Shaping a minibinder for ribosomal protein uS5

The target is uS5, a protein of the small ribosomal subunit, from Candidatus Tremblaya phenacola. The binding site spans a set of strands and neighboring helices, with greasy side chains lying among charged ones.

Target sequence, possibly a single domain: MDFSFNHSYIITINPYTKMHKSLELVFERLITINRVTKVVKGGRILSFTALVVVGDGCGSLGVGKGKSREASLAVQKAVNNAKRNIIKVSVLGNTITHKVVGKCGAAVVILVPSKKGRGVIASNHVRSVFSVVGINHVVAKCHGSNNPFNVIPAVLDGLMKLNNLNYIYRKRGVSPFKSQ

Starting binder, a helical design of 72 residues: DDDDEEKEAEEEQAKQIVKIIVEAYEEDGSESAKKEIIQELEALIAYFKRSPNYKGYLPVAIEELEKVKASQ

This is the structural model for those sequences.
Amino acid sequence: MDFSFNHSYIITINPYTKMHKSLELVFERLITINRVTKVVKGGRILSFTALVVVGDGCGSLGVGKGKSREASLAVQKAVNNAKRNIIKVSVLGNTITHKVVGKCGAAVVILVPSKKGRGVIASNHVRSVFSVVGINHVVAKCHGSNNPFNVIPAVLDGLMKLNNLNYIYRKRGVSPFKSQ
Amino acid sequence: DDDDEEKEAEEEQAKQIVKIIVEAYEEDGSESAKKEIIQELEALIAYFKRSPNYKGYLPVAIEELEKVKASQ
């Protein structure tokens, strides 16, 4: 994702603007592993791709992929990749401020704020994302592809859209809570 | 109760991951598939032991390793 658009515009209001890339490696979840078989001259090569999410429970989220002939090494590579691709999600009170839609490939994920006490309503894979990032009140509905390798980036895409809209609401003196 | 639901989700996730690995080697058809599965699961268990993040995965992975070792 190219961040050449107006990210600097967000800084003074977003509560996470002072955070370094200092993800405390408190939360890490292995989402899934896929088998990859490549037919080559002389036979087949079995490899694995791992999908991992990491987070600090305070709005920082990383999603990473790793590939290796060994499943355990694929996981380690995915963790390292996730740690290099950290984003900050604008969360207010452990929830999201408004409905957003994220897309990746054929996967479409609709994220909707949930009232406190209702928890996280999502598939296990998607729940892991919210757990590591620290969102406790959200409904996530998945459409199209159910492949975690598309669904999880789609969730990430949706969460990134929150950052832009929250800044706009604060800039105009409009509280995000009015939209609930 | 929420802890029980999260624990069950971790266990199911771990079972699915281990199943994918075992089936990948079995479908590959290598006559050394059992040995490769054991080596892979042992490496994965060693990785899980290094982090409290995987404490819910660890019992499932160990149980599946023992099943593989016991099988013919």

Every structure and binding outcome here comes from computation, not measurement. Each round makes substitutions in the running best and is compared with it.

Problem: How does the starting binder fare with L44Q and N53E?

Solution: The pair is predicted to weaken binding sharply. Binder L44 rests against target S72, while N53, in a loop, hydrogen bonds to the backbone of target V26 and E28. The variant has no reliable placement, so its contacts are unknown. A new negative charge near target E28 may hurt, but either substitution could be responsible.

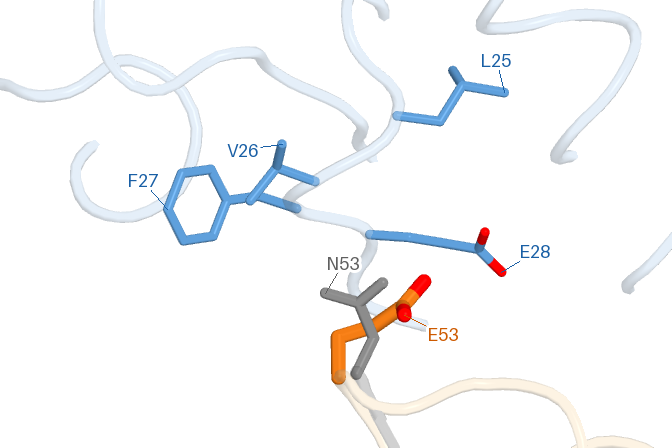
N53E on the earlier pose near target V26, F27 and E28, with the old side chain gray, the new one orange and target residues blue. In every panel, a dashed line is a polar contact in that particular model; the text follows the consensus of the predictions, so the two can differ.

Problem: What happens with E40I and Y54G?

Solution: This variant comes out far behind in the prediction. Binder E40, in helix 2, hydrogen bonds to the backbone of target A71 and S72. Loop residue Y54 hydrogen bonds to target E28 and lies against L30. Neither replacement offers those side-chain bonds, which may be why the calculation cannot settle on a pose.

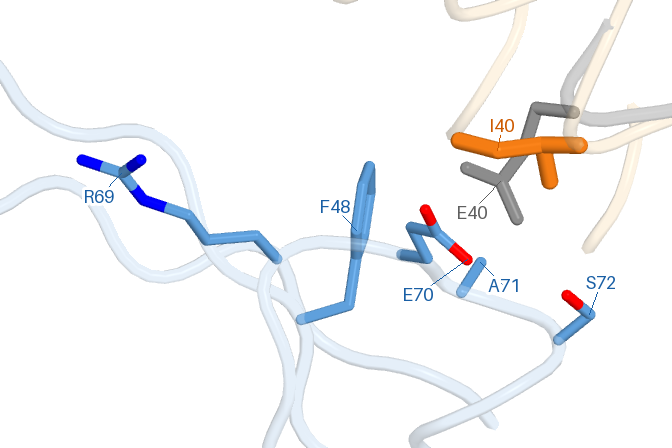
E40I on the earlier pose near target E70, A71 and S72.

Problem: What does E10W do in helix 1?

Solution: It is strongly disfavored by the calculation. Binder E10 forms a salt bridge with target R29. Tryptophan still lies against that arginine but cannot pair with its charge, and binder E27 also stops leaning on target R35. Bulk appears to be a poor trade for charge here.

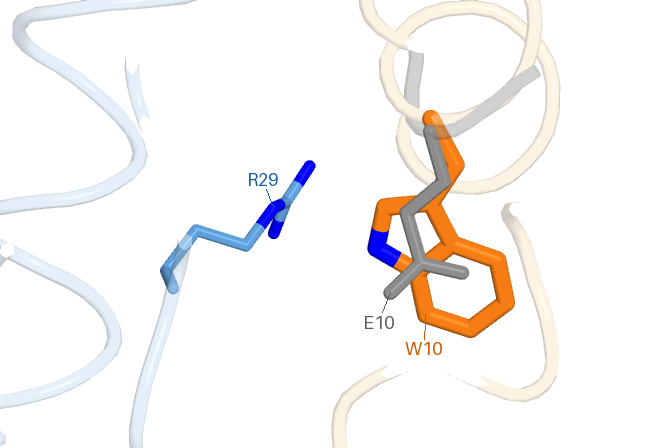
E10W beside target R29.

Problem: How do R50A and Y54R fare together?

Solution: Predicted binding weakens greatly. Binder R50 only grazes target Q76, whereas Y54 engages E28 and L30. Arginine might seem a natural partner for target E28, yet no trustworthy pose emerges. The lost aromatic ring is a plausible cause, though R50A could contribute.

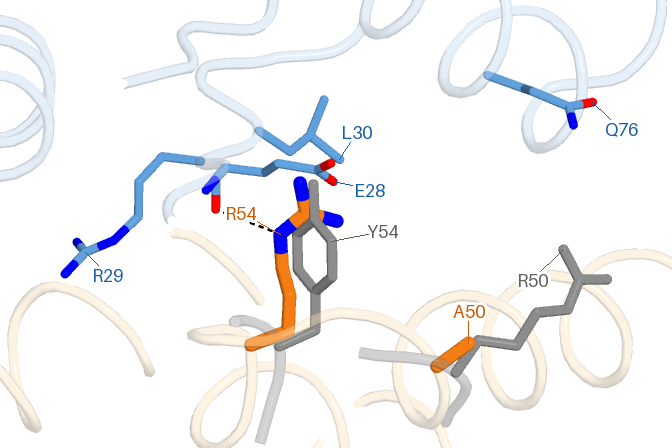
Y54R and R50A with target E28, L30 and Q76.

Problem: What follows from D28L in helix 1?

Solution: It is predicted to strengthen binding. Binder D28 only brushes target R44, while leucine settles against target L46. This probably extends the hydrophobic patch that binder A24 and Y25 already cover, outweighing a lost hydrogen bond from binder Q13 to the backbone of target I31. D28L joins the running best.

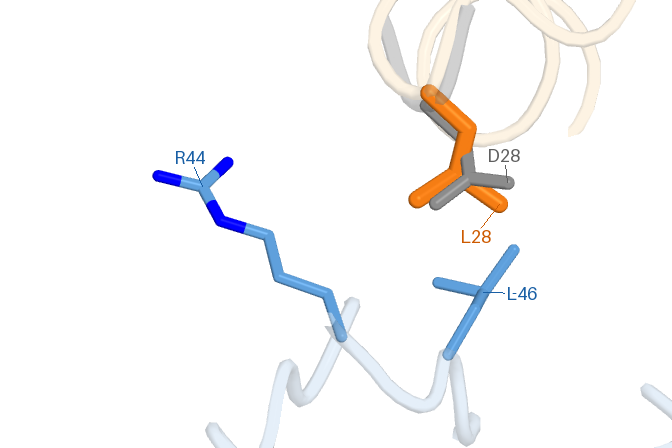
D28L near target R44 and L46.

Problem: What is the effect of Y47D in helix 2?

Solution: The calculation disfavors it. Binder Y47 hydrogen bonds to target E28 and covers V75 and Q76. Aspartate instead hydrogen bonds to target S72 and Q76, and elsewhere binder E5 gains a salt bridge with target R127. The new polar contacts apparently do not make up for uncovering a greasy valine.

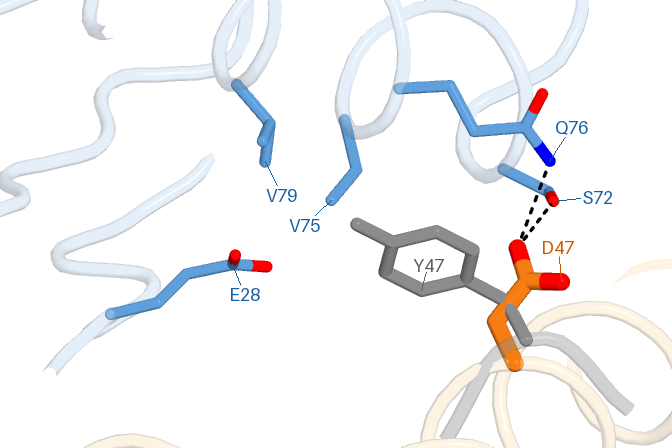
Y47D among target E28, S72, V75 and Q76.

Problem: Where do A24L and L28S leave the design?

Solution: They leave it far behind in the prediction, without a dependable pose. Binder A24 nestles among target R35, L46 and F48, where leucine may be too large. Serine at 28 gives up the leucine that reaches target L46. The two effects cannot be separated.

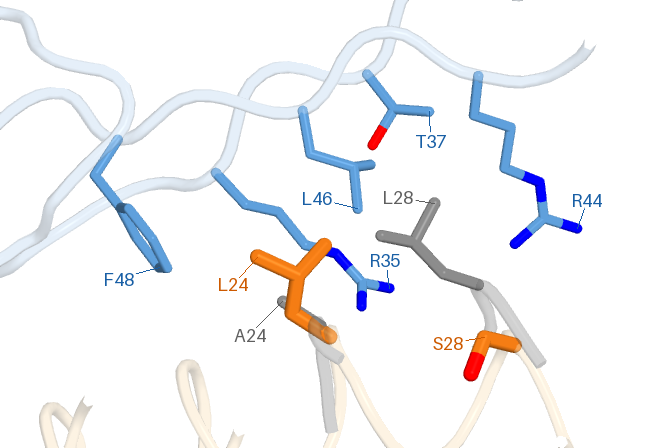
A24L and L28S near target R35, L46 and F48.

Problem: What about L44F with Y54V?

Solution: The combination is heavily disfavored by the calculation. Binder L44 touches target S72, and phenylalanine adds I33, A71 and V75. Valine at 54, however, hardly reaches target E28 and gives up the tyrosine's hydrogen bond and contact with L30. Binder I21 also leaves target F48, while several backbone hydrogen bonds rearrange. Wider contact at 44 does not rescue the pair, though L44F alone is untested.

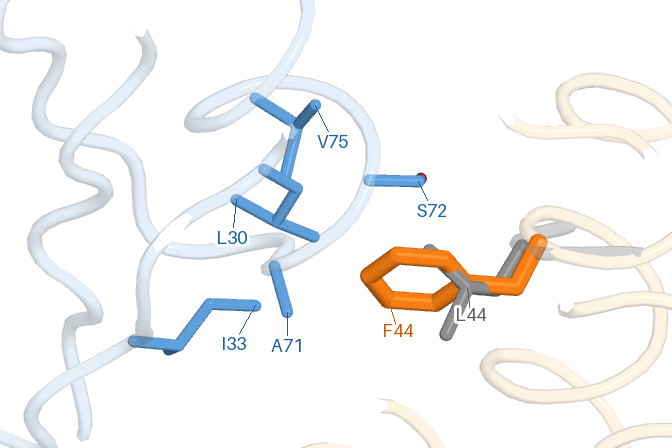
L44F among target I33, A71, S72 and V75.

Problem: How does the binder respond to E6S and Y47S?

Solution: Binding is predicted to weaken. Binder E6, in helix 1, has a salt bridge with target R29, which serine merely grazes. Serine at 47 keeps no steady contact where tyrosine met target E28, V75 and Q76. Either loss could matter, and the second echoes Y47D.

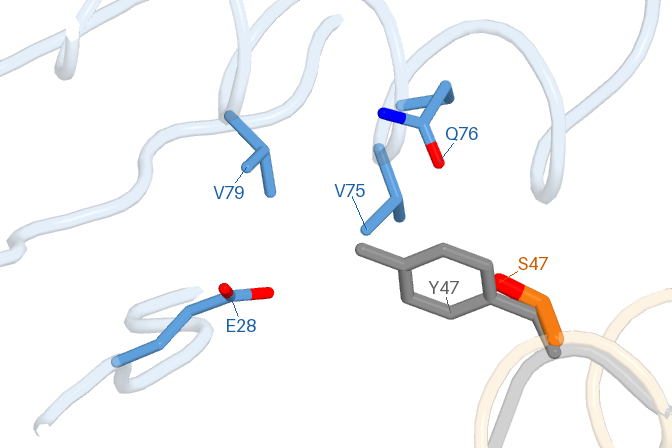
Y47S near target E28, V75 and Q76.

Problem: What does I17E do in the middle of helix 1?

Solution: It greatly weakens predicted binding. Binder I17 sits against target L30, T32 and I33, a largely nonpolar stretch of strand. With glutamate, the binder cannot be placed reliably. The likely reason is the cost of taking a charge out of water without giving it a partner.

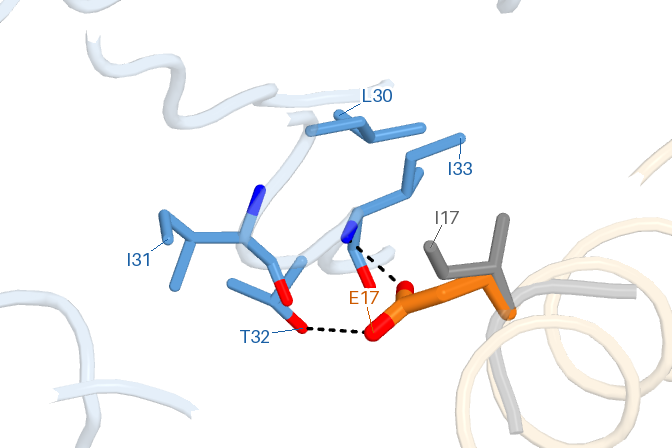
I17E beside target L30, T32 and I33.

Problem: What comes of A24H and N53H?

Solution: The prediction puts them far behind. Histidine at 24 keeps the alanine's contacts with target R35 and L46 but loses F48, again suggesting limited room. Histidine at 53 retains the hydrogen bond to the backbone of target V26 but drops those to E28 and R29, along with contact with F27. Binder E40 also loses its bond to target S72.

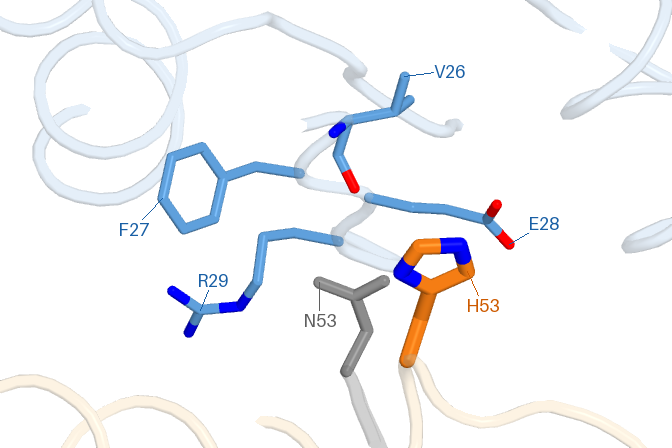
N53H beside target V26, F27, E28 and R29.

Problem: How do N53S and Y54S play out in the loop?

Solution: They are disfavored by the calculation. Serine at 53 still hydrogen bonds to target E28 and R29 but lets go of V26. Serine at 54 only skims target E28 and L30, which tyrosine engaged directly. Binder I21, L44 and Y47 each shed a contact too, although L28 gains target R44. Shorter loop side chains seem to loosen the wider fit.

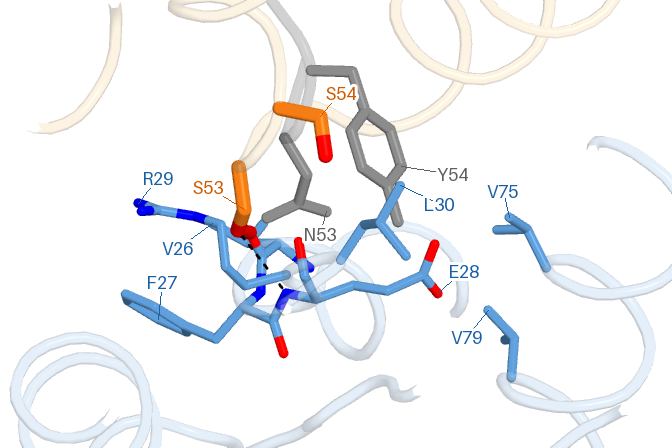
N53S and Y54S near target V26, F27, E28, R29 and L30.

Problem: What changes with E40Q and Y47F?

Solution: This pair comes out ahead in the prediction. Glutamine at 40 hydrogen bonds to the backbone of target R69 and A71, where glutamate used A71 and S72, and it removes a negative charge near target E70. Phenylalanine at 47 loses the hydrogen bond to target E28 but still covers V75 and Q76, suggesting that the ring matters more than the hydroxyl. Binder E5 also pairs with target R127, and L28 reaches R44. Neither substitution earns sole credit, and both enter the running best.

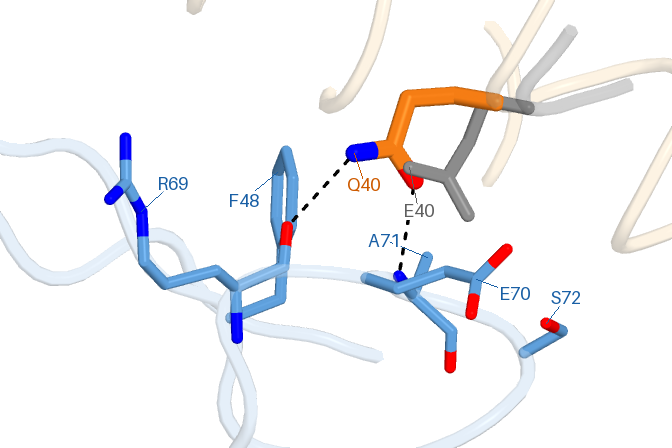
E40Q near target R69, E70, A71 and S72.

Problem: What does reversing a charge with E12K do?

Solution: Predicted binding stays about level. Binder E12, in helix 1, hydrogen bonds to target N124, which lysine only brushes, and binder I21 loses contact with target A71. The hydrogen bond seems to count for little. The running best keeps E12.

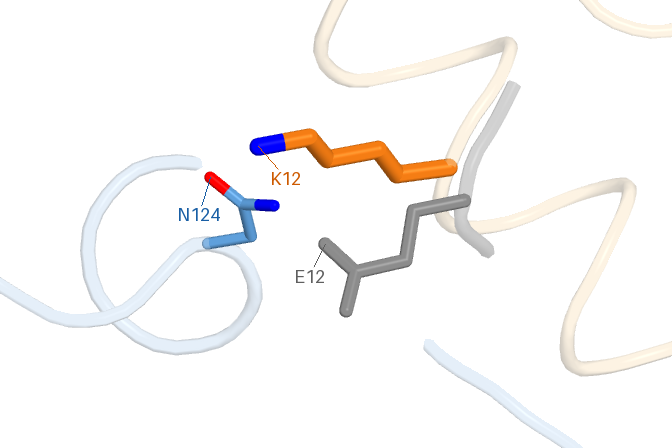
E12K beside target N124.

Problem: How do Q13I and I20T fare in helix 1?

Solution: The calculation favors them. In the running best, binder Q13 only grazes several target residues, including N124, and isoleucine now rests firmly against N124. At 20, the change to threonine shifts contact from target I33 to the more polar N34. Binder E12 loses its hydrogen bond to N124. A closer fit at 13 may explain the gain, but the contacts do not show which substitution drives it. Both are kept.

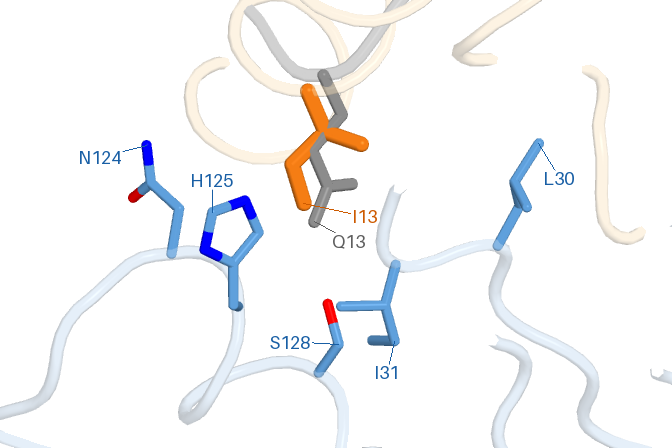
Q13I near target L30, I31, N124, H125 and S128.

The best design overall carries Q13I, I20T, D28L, E40Q and Y47F. It comes out far ahead of the start in the prediction, with a confidently modelled interface.

Final binder: DDDDEEKEAEEEIAKQIVKTIVEAYEELGSESAKKEIIQQLEALIAFFKRSPNYKGYLPVAIEELEKVKASQ

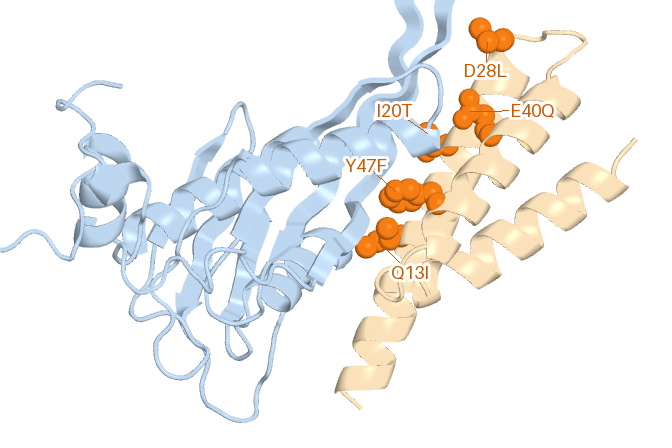
The final complex, with the target pale blue, the binder pale orange and side chains that differ from the start as orange spheres.

For this target, the predictions favor a nonpolar binder face along the strands: I17 against target L30, T32 and I33, I21 and Y25 against F48, a small A24, and L28 against L46. On the target's helices, they favor an aromatic ring at binder 47 over V75 and Q76. The best design also uses Q40 for backbone hydrogen bonds, I13 against target N124 and T20 against N34, each introduced as part of a pair.

Around that face, the predictions favor acidic side chains opposite the target's arginines, most clearly binder E10 at R29, with E6 at R29, E5 at R127 and E27 at R35 alongside. They also favor keeping binder N53 and Y54 to hydrogen bond around target E28, since every variant altering them falls behind, though always with a second substitution present. The changes to avoid, by the calculation, are a negative charge at 17, tryptophan in place of E10, small polar side chains at 47 and, less certainly, bulk at 24.